# Designing a minibinder against an Hpt domain

Let's begin with a phenylalanine. It sits on a helix of our target, an Hpt domain-containing protein from Oscillospiraceae, with one arginine beside it and another a turn away. The binding effects we will discuss are predictions drawn from computer-built interfaces, so neither structures nor outcomes have been measured.

The target: MKLEQAADSLKMDLKTTLSRFGGQEQLLMRFLTRLPGDPTFRQLEDAMAAKDWKMVEMSAHTLKGVAANLGLEELRFACDAVVVAVRQGRTEQLPQLMPAVREAFESACRIIGQLEG

Our starting design, a 94-residue minibinder: NPFNTLFSLPPEEAEEVAIQILDSFIKKVFKKSSKKIESVEEASEEDLEEVFRKLAKSDNGALLFDLIKQSEGAKSKKMKKILKAFKKVMKEYQ

Predicted structure:
């Protein structure tokens, strides 16, 4: 799968995303392909299991930033909802928010795994 | 947004990526200029300041600015020139 096809499947605004990387497709490819191996989602899940709300916020905020720069809007939005819930002290909502994070992350990883690098 | 980062990178890798992105923005800013500047190596501090001022007025520079901050520990001569220009421009936007 080529970058343009993957961007369509990821629902990525490819022009805007590339502009953040100075128009360099190879840099975008380099960092997209790092996402499946990045430990932040596992750290978020571990923090959820431990009910470590500070670490949930930090992990979700980090993953939101990565998603924003890679043009992964579904993942960014799902992570933002987690961050907001923690900051508002509504931690009882987090189990209901996590499935959207997991689905967006796993979907992005499946599509990224089909990229030809 | 204080978390428009790529990933947490070692300073040397952050420098590498920052320079590749900055070279591209330099080429774009000076494309029609008589100076023919296409890289950090060719750019003066004043040239870099011009690039950073244009990027500070747009949303396109945030990733580069974060990478420059992450690369502060790299301590290369190129990075010192970049940081000097960057810090001067960022002071103007306080």
């Amino acid at each position: 799968m080529k970058l343009e096809q993957a961007a369509d499947s990821l629902k990525m605004d490819l022009k805007t995303t590339l502009s953040r990387f100075g128009g360099q497709e190879q840099l975008l490819m380099r960092f997209l392909t790092r996402l499946p191996g990045d430990p932040t989602f596992r750290q978020l899940e571990d923090a959820m299991a431990a009910k470590d709300w500070k670490m949930v916020e930090m992990s979700a905020h980090t993953l939101k930033g990565v998603a924003a720069n890679l043009g992964l809007e579904e993942l960014r939005f799902a992570c933002d909802a987690v961050v907001v819930a923690v900051r508002q002290g509504r931690t009882e909502q987090l189990p209901q928010l996590m499935p959207a994070v997991r689905e967006a992350f796993e979907s992005a990883c499946r599509i990224i795994g089909q990229l030809e690098g | 947004n204080p978390f428009n980062t790529l990933f947490s990178l070692p300073p040397e890798e952050a420098e590498e990526v920052a320079i590749q992105i900055l070279d591209s923005f330099i080429k774009k800013v000076f494309k029609k200029s008589s100076k023919k500047i296409e890289s950090v190596e060719e750019a003066s501090e004043e040239d870099l300041e011009e690039v950073f001022r244009k990027l500070a007025k747009s949303d396109n520079g945030a990733l580069l600015f974060d990478l420059i901050k992450q690369s502060e520990g790299a301590k290369s001569k190129k990075m010192k020139k970049i940081l000097k220009a960057f810090k001067k421009v960022m002071k103007e936007y306080q």

That phenylalanine is the target's Phe31, and the arginines are Arg30 and Arg34. The binder meets this face with its N-terminal loop, its first helix and part of its third. Each round modifies the best design so far, which we will call the working design.

## Round 1: L6F+I21K

The binder's Leu6, in the loop, rests on the target's Phe31 and Leu70, while Ile21, in the first helix, rests on target Phe21 and Leu27. Carrying L6F+I21K, the binder is predicted to fall far short of the working design. No reliable pose emerges. Burying a lysine among hydrophobic groups could be costly, but the larger ring at position 6 may also contribute.

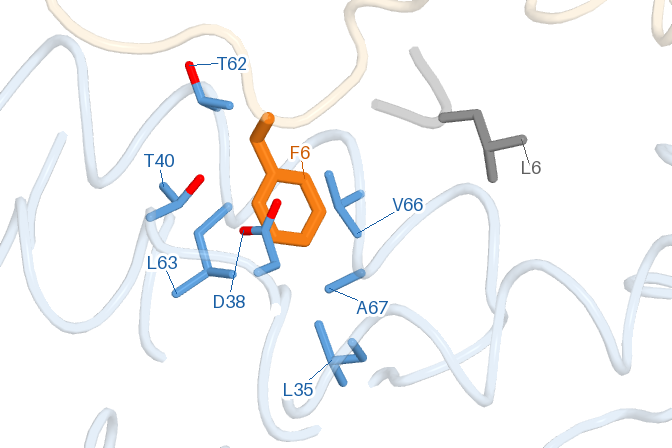
L6F near target Leu35, Asp38 and Val66, with the variant overlaid on the earlier pose; old side chain gray, new orange, target blue. These views use one predicted model apiece and draw its polar contacts as dashes; some don't hold up in repeat predictions, and the text doesn't count them.

## Round 2: L63D

The binder's Leu63, in the third helix, lies against target Arg20 and Phe21. With L63D in place, predicted binding is much worse. The model cannot settle on a pose. Aspartate might seem a natural partner for arginine, but a charge probably sits poorly against the phenylalanine ring.

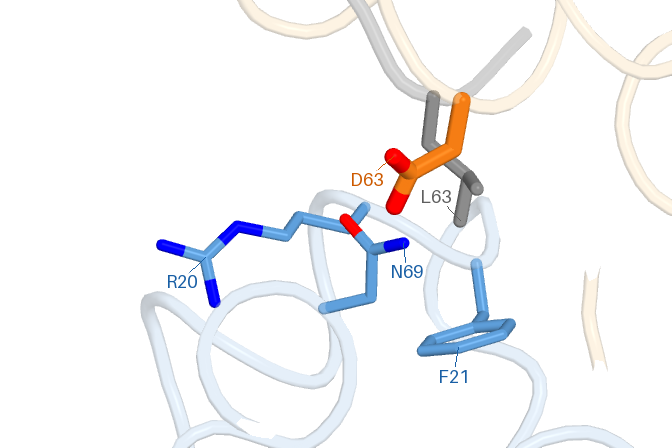
L63D with target Arg20, Phe21 and Asn69.

## Round 3: I21L

Now the binder's Ile21, touching target Phe21 and Leu27, becomes its isomer. Once I21L is introduced, the modelled interaction weakens. Leucine reaches the same two partners, so the contacts explain little, though the position of the side chain's branch may affect the fit.

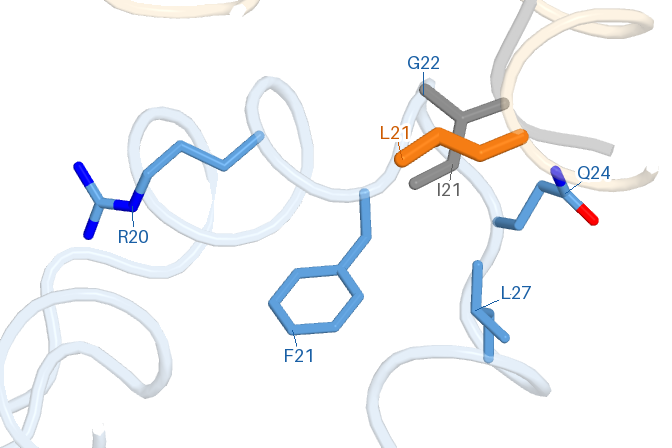
I21L with target Phe21, Gly22 and Leu27.

## Round 4: P2L+Q20N

The binder's Pro2 has no lasting contact, whereas its Gln20 touches target Leu27 and makes a backbone hydrogen bond with target Gln24. The P2L+Q20N variant keeps roughly the same predicted affinity. Leu2 stays free, and Asn20 preserves both contacts while adding a hydrogen bond to Gln24, to no evident benefit. We keep neither substitution.

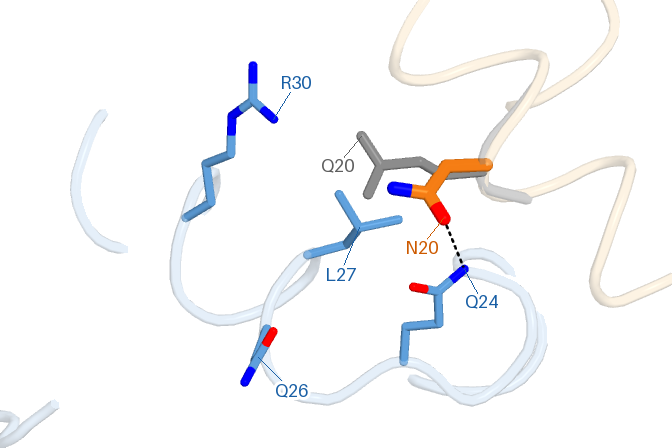
Q20N with target Gln24, Gln26, Leu27 and Arg30.

## Round 5: L6A

Next we trim the binder's Leu6, which leans on target Phe31 and Leu70. The L6A variant is expected to bind about as well as the working design. Alanine only grazes target Val66 and Asn69, but the binder's Phe7 picks up Leu70 and its Phe3 reaches Met58. The loop seems able to compensate. We retain leucine.

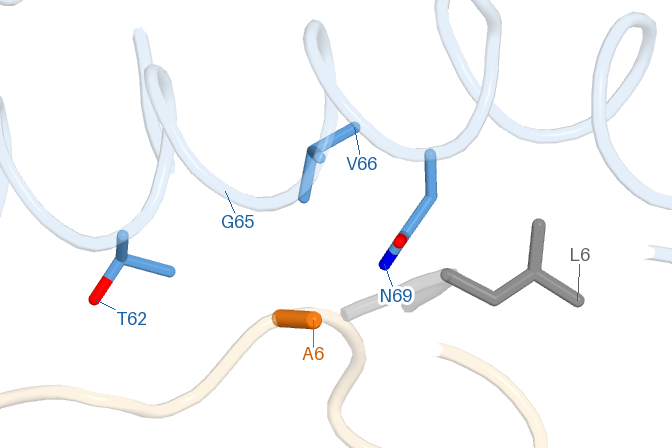
L6A near target Thr62, Val66 and Asn69, with the old binder overlaid on the new pose.

## Round 6: L9Y+F25S

The binder's Leu9, in the loop, contacts target Phe31, and its Phe25, in the first helix, covers target Gly22. With L9Y+F25S, the binder badly underperforms the working design in the prediction. Tyr9 keeps Phe31 and hydrogen-bonds to Arg34, while Ser25 loses touch. The salt bridges from binder Glu13 to target Arg30 and Arg34, and from Glu16 to Arg30, all disappear. That is a likely cost, though this round cannot assign it to either substitution.

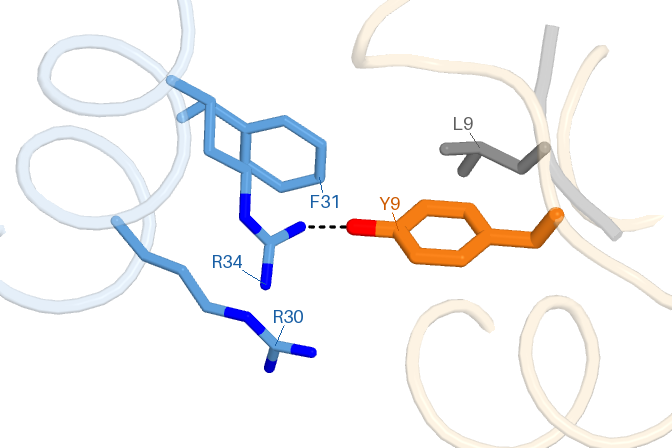
L9Y with target Arg30, Phe31 and Arg34.

## Round 7: F7L

The binder's Phe7 reaches from the loop to target Phe31, Arg34, Asp38 and Val66. With F7L in place, binding is predicted to be worse. Leucine holds Phe31 and finds Asn69 but gives up the other partners. Although neighboring loop residues gain contacts, they apparently cannot replace a broad aromatic face.

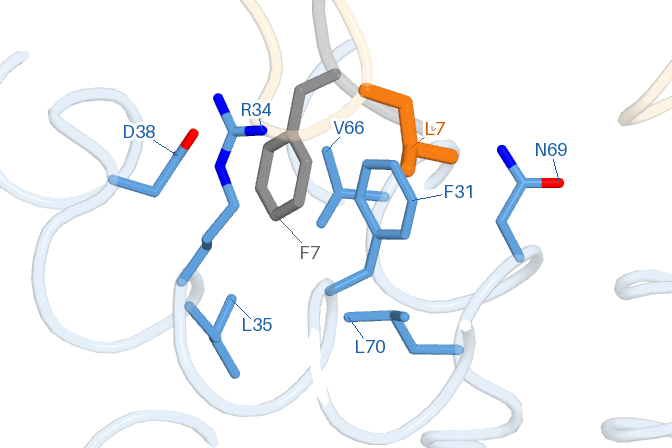
F7L with target Phe31, Arg34, Asp38 and Val66.

## Round 8: F25L

Here the binder's Phe25, lying over target Gly22, changes alone. Once F25L is introduced, the computed interaction stays about as strong. Leucine makes no regular contact, and binder Ser24 loses its hydrogen bond to target Gln24, so both interactions seem dispensable. The working design stands.

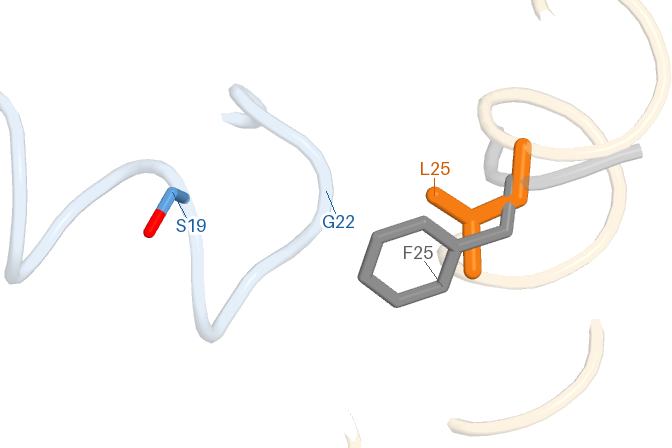
F25L with target Ser19 and Gly22.

## Round 9: S8N

The binder's Ser8 is a loop residue without a consistent partner on the target. The S8N variant holds on to its predicted affinity. Asparagine finds no partner either, and exchanging small polar groups away from the target probably changes little. Serine stays.

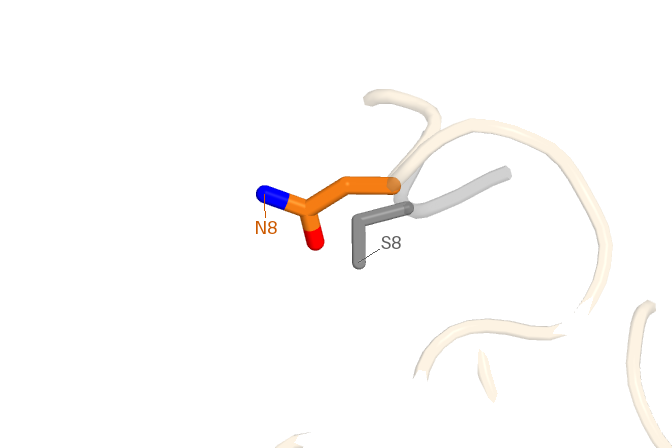
S8N, with no target residue near enough to draw.

## Round 10: F7Y

We return to the binder's Phe7, amid target Phe31, Arg34, Asp38 and Val66, and add a hydroxyl. The F7Y variant should, by prediction, bind as well as the working design. Tyrosine keeps those contacts and hydrogen-bonds to the backbone of target Phe31 and Leu35. The ring seems to be what counts, and the new bonds may only repay the cost of removing water from the hydroxyl. We stay with phenylalanine.

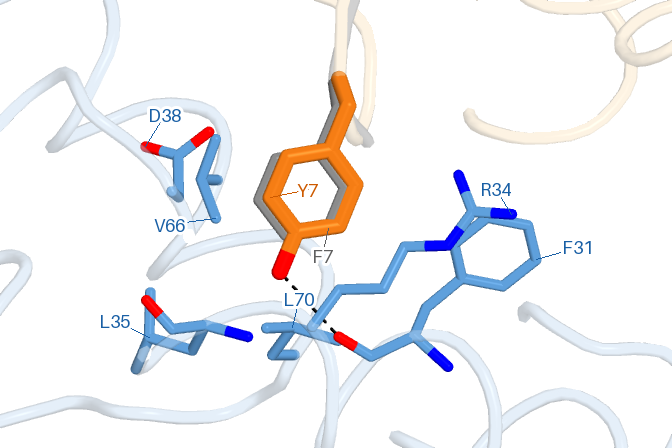
F7Y with target Phe31, Arg34, Leu35 and Asp38.

## Round 11: P2K+S24D

The binder's Pro2 is clear of the target, while its Ser24, in the first helix, touches target Gly22 and hydrogen-bonds to Gln24. The binder carrying P2K+S24D is predicted to trail the working design by a wide margin. Lys2 contacts nothing steadily, and Asp24 keeps serine's partners, now also pressing against Gln24. Lost contacts are not the explanation. A charge held against this target loop may be unfavorable, but we cannot separate the substitutions.

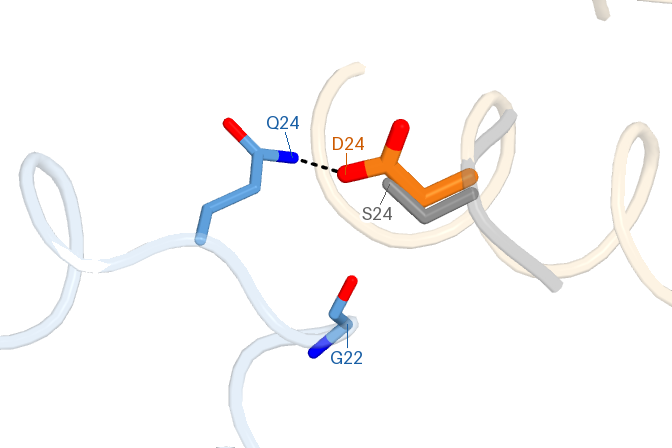
S24D with target Gly22 and Gln24.

## Round 12: L63A

This time the binder's Leu63, against target Arg20 and Phe21, is simply shortened. With L63A, modelled binding is worse. Alanine retains Arg20 but no longer reaches Phe21, and the salt bridge from binder Glu16 to target Arg30 goes too. Together with the aspartate result, this suggests that Phe21 needs a sizable nonpolar partner here.

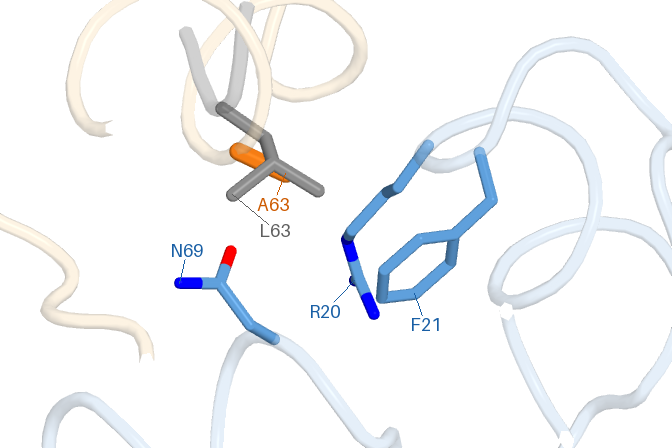
L63A with target Arg20, Phe21 and Asn69.

## Round 13: T5L

The binder's Thr5 makes a backbone hydrogen bond with target Asn69. Once T5L is introduced, the predicted interaction persists at about the same strength. Leucine loses that bond and merely brushes target Gly65, Val66 and Asn69, so the bond probably contributes little. We leave threonine in place.

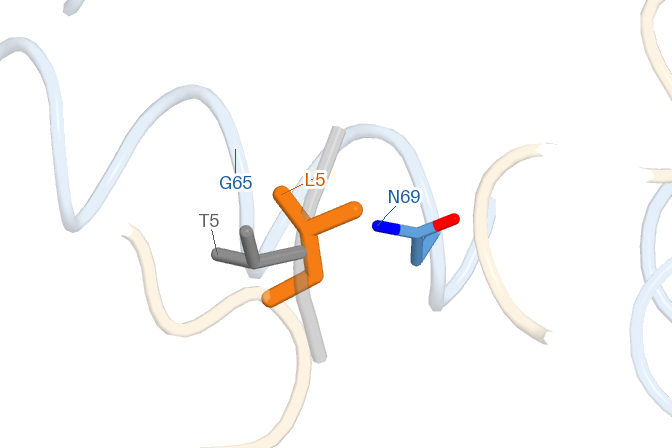
T5L with target Gly65 and Asn69.

## Round 14: L6P

Back to the binder's Leu6 and its target partners, Phe31 and Leu70. The L6P variant loses predicted affinity. Proline rests on target Val66 instead, and binder Phe3 and Phe7 gain the same contacts as they did with alanine. Since alanine was tolerated, the likelier trouble is proline's constrained backbone, which also lacks a hydrogen to donate.

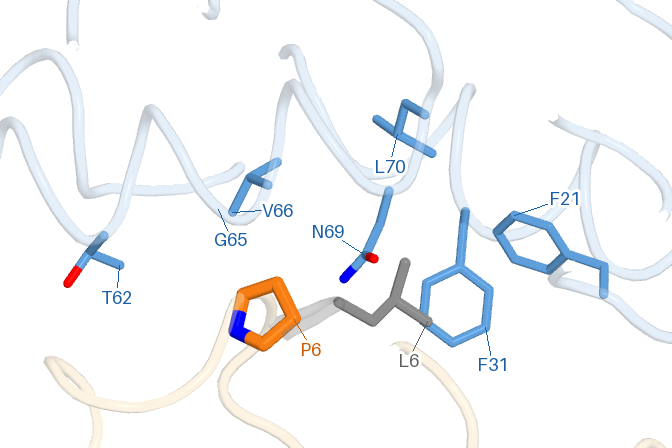
L6P with target Phe31, Val66, Asn69 and Leu70.

## Round 15: F7Y+I21K

This pairing alters the binder's Phe7, against target Phe31, Arg34, Asp38 and Val66, and its Ile21, against Phe21 and Leu27. The F7Y+I21K variant is expected to bind far less tightly than the working design. No dependable pose is found. F7Y alone was neutral, so suspicion falls on the lysine, which presumably brings charge into a hydrophobic contact, as in round 1.

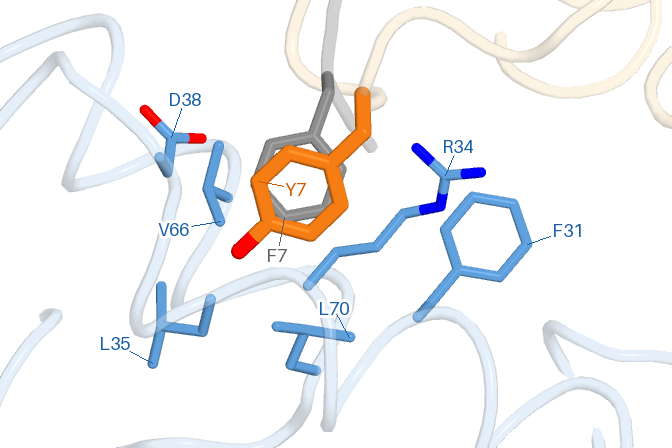
F7Y with target Phe31, Arg34, Leu35 and Val66.

## Round 16: F3H

The binder's Phe3, early in the loop, lies on target His61. Carrying F3H, the binder is predicted to outperform the working design, and it takes over that role. Histidine settles against target Met55 and Met58. Binder Thr5 now touches Val66, while Leu6 gains Leu35 and a backbone hydrogen bond to Asp38. The smaller, more polar ring may let the loop seat better, although those neighboring gains also appeared with F7L and cannot be the whole explanation.

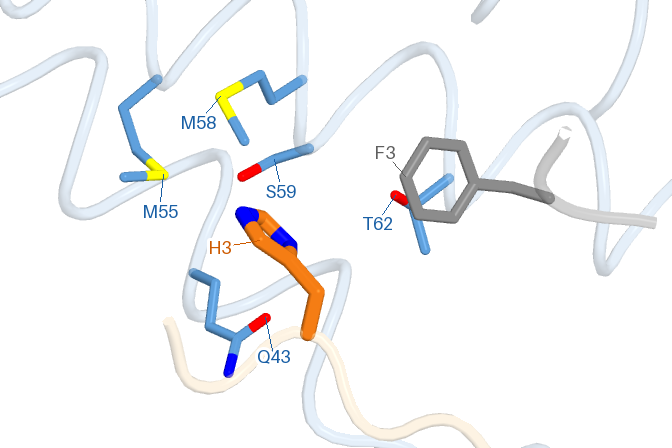
F3H near target Met55, Met58 and Thr62, with the old binder overlaid on the new pose.

## Round 17: T5S+L6I

In the working design, now carrying His3, Thr5 rests on target Val66. Leu6 contacts target Phe31, Arg34, Leu35, Asp38 and Val66, with its backbone bond to Asp38. With T5S+L6I added, predicted binding is better, and we carry both forward. Ser5 only skims target Asp38, Thr40, Thr62 and Val66, while Ile6 keeps all of leucine's contacts except Phe31. A smaller residue beside a beta-branched one may suit the shifted loop, but neither can take the credit alone.

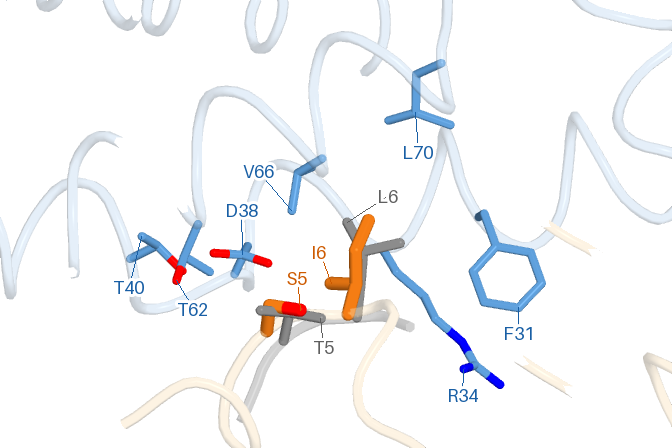
T5S+L6I with target Phe31, Arg34, Asp38, Thr62 and Val66.

## Round 18: F25A

On this new background, we remove the ring of binder Phe25, which still covers target Gly22. Once F25A is introduced, the modelled interaction is essentially unaltered. Alanine, like leucine earlier, has no lasting contact, again suggesting that the ring adds little. We do not adopt it.

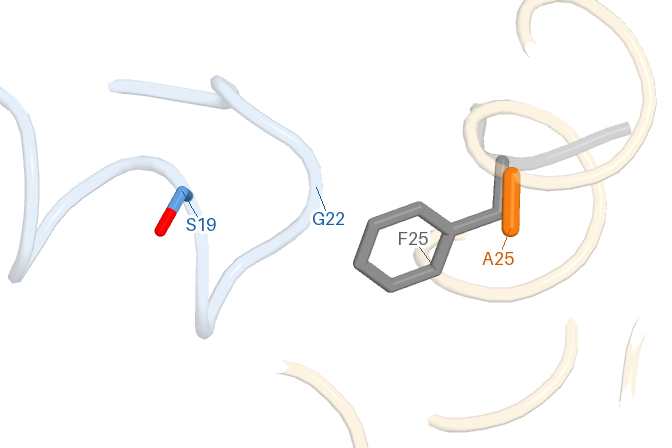
F25A with target Ser19 and Gly22.

## Round 19: L9Y

The binder's Leu9, touching target Phe31, now becomes tyrosine without an accompanying substitution. The L9Y variant loses a great deal of predicted affinity. Tyrosine keeps Phe31 and hydrogen-bonds to target Arg34, while binder Glu13 loses its salt bridge to that arginine. We saw the same exchange in round 6, which suggests that tyrosine displaces a more valuable partner and could account for that earlier loss too.

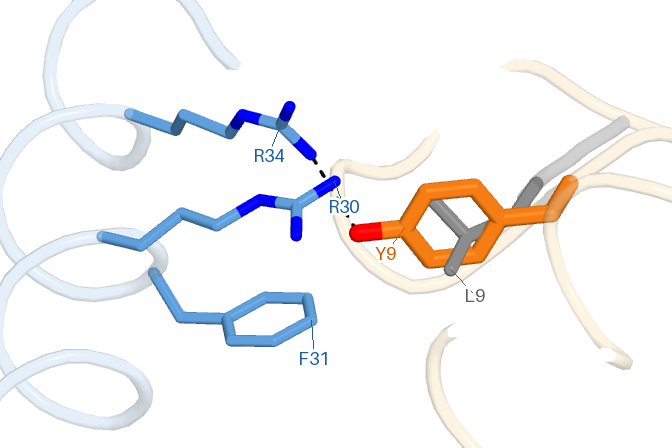
L9Y with target Arg30, Phe31 and Arg34.

## What this target wants

The best design overall carries F3H+T5S+L6I. It has a confidently modelled interface and is predicted to bind far better than the starting design.

Its sequence: NPHNSIFSLPPEEAEEVAIQILDSFIKKVFKKSSKKIESVEEASEEDLEEVFRKLAKSDNGALLFDLIKQSEGAKSKKMKKILKAFKKVMKEYQ

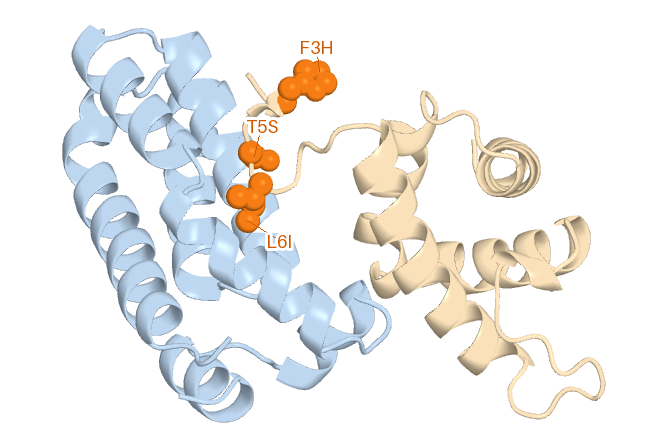
The final complex, target pale blue and binder pale orange, with side chains that differ from the start as orange spheres.

The predictions favor hydrophobic side chains of the right shape across the middle of the site. Binder position 7 wants an aromatic ring, which ends up against target Phe21, Phe31, Val66, Asn69 and Leu70. Leu9 and Val17 also cover Phe31, while Ile21 and Leu63 share Phe21. Alongside them, the predictions favor keeping binder Glu13 and Glu16 paired with the target's arginines.

The computed gains come from the N-terminal loop, with histidine at 3, then serine at 5 and isoleucine at 6 together. His3 has no steady contact in the final model, so its benefit may be indirect. Positions 8 and 25 look tolerant.

The predictions argue against charge at binder positions 21 and 63, and possibly 24. They also disfavor leucine at 7 or 21, alanine at 63, proline at 6 and tyrosine at 9. On this surface, an extra hydrogen bond is no guarantee of better predicted binding, especially when it comes at the expense of a salt bridge.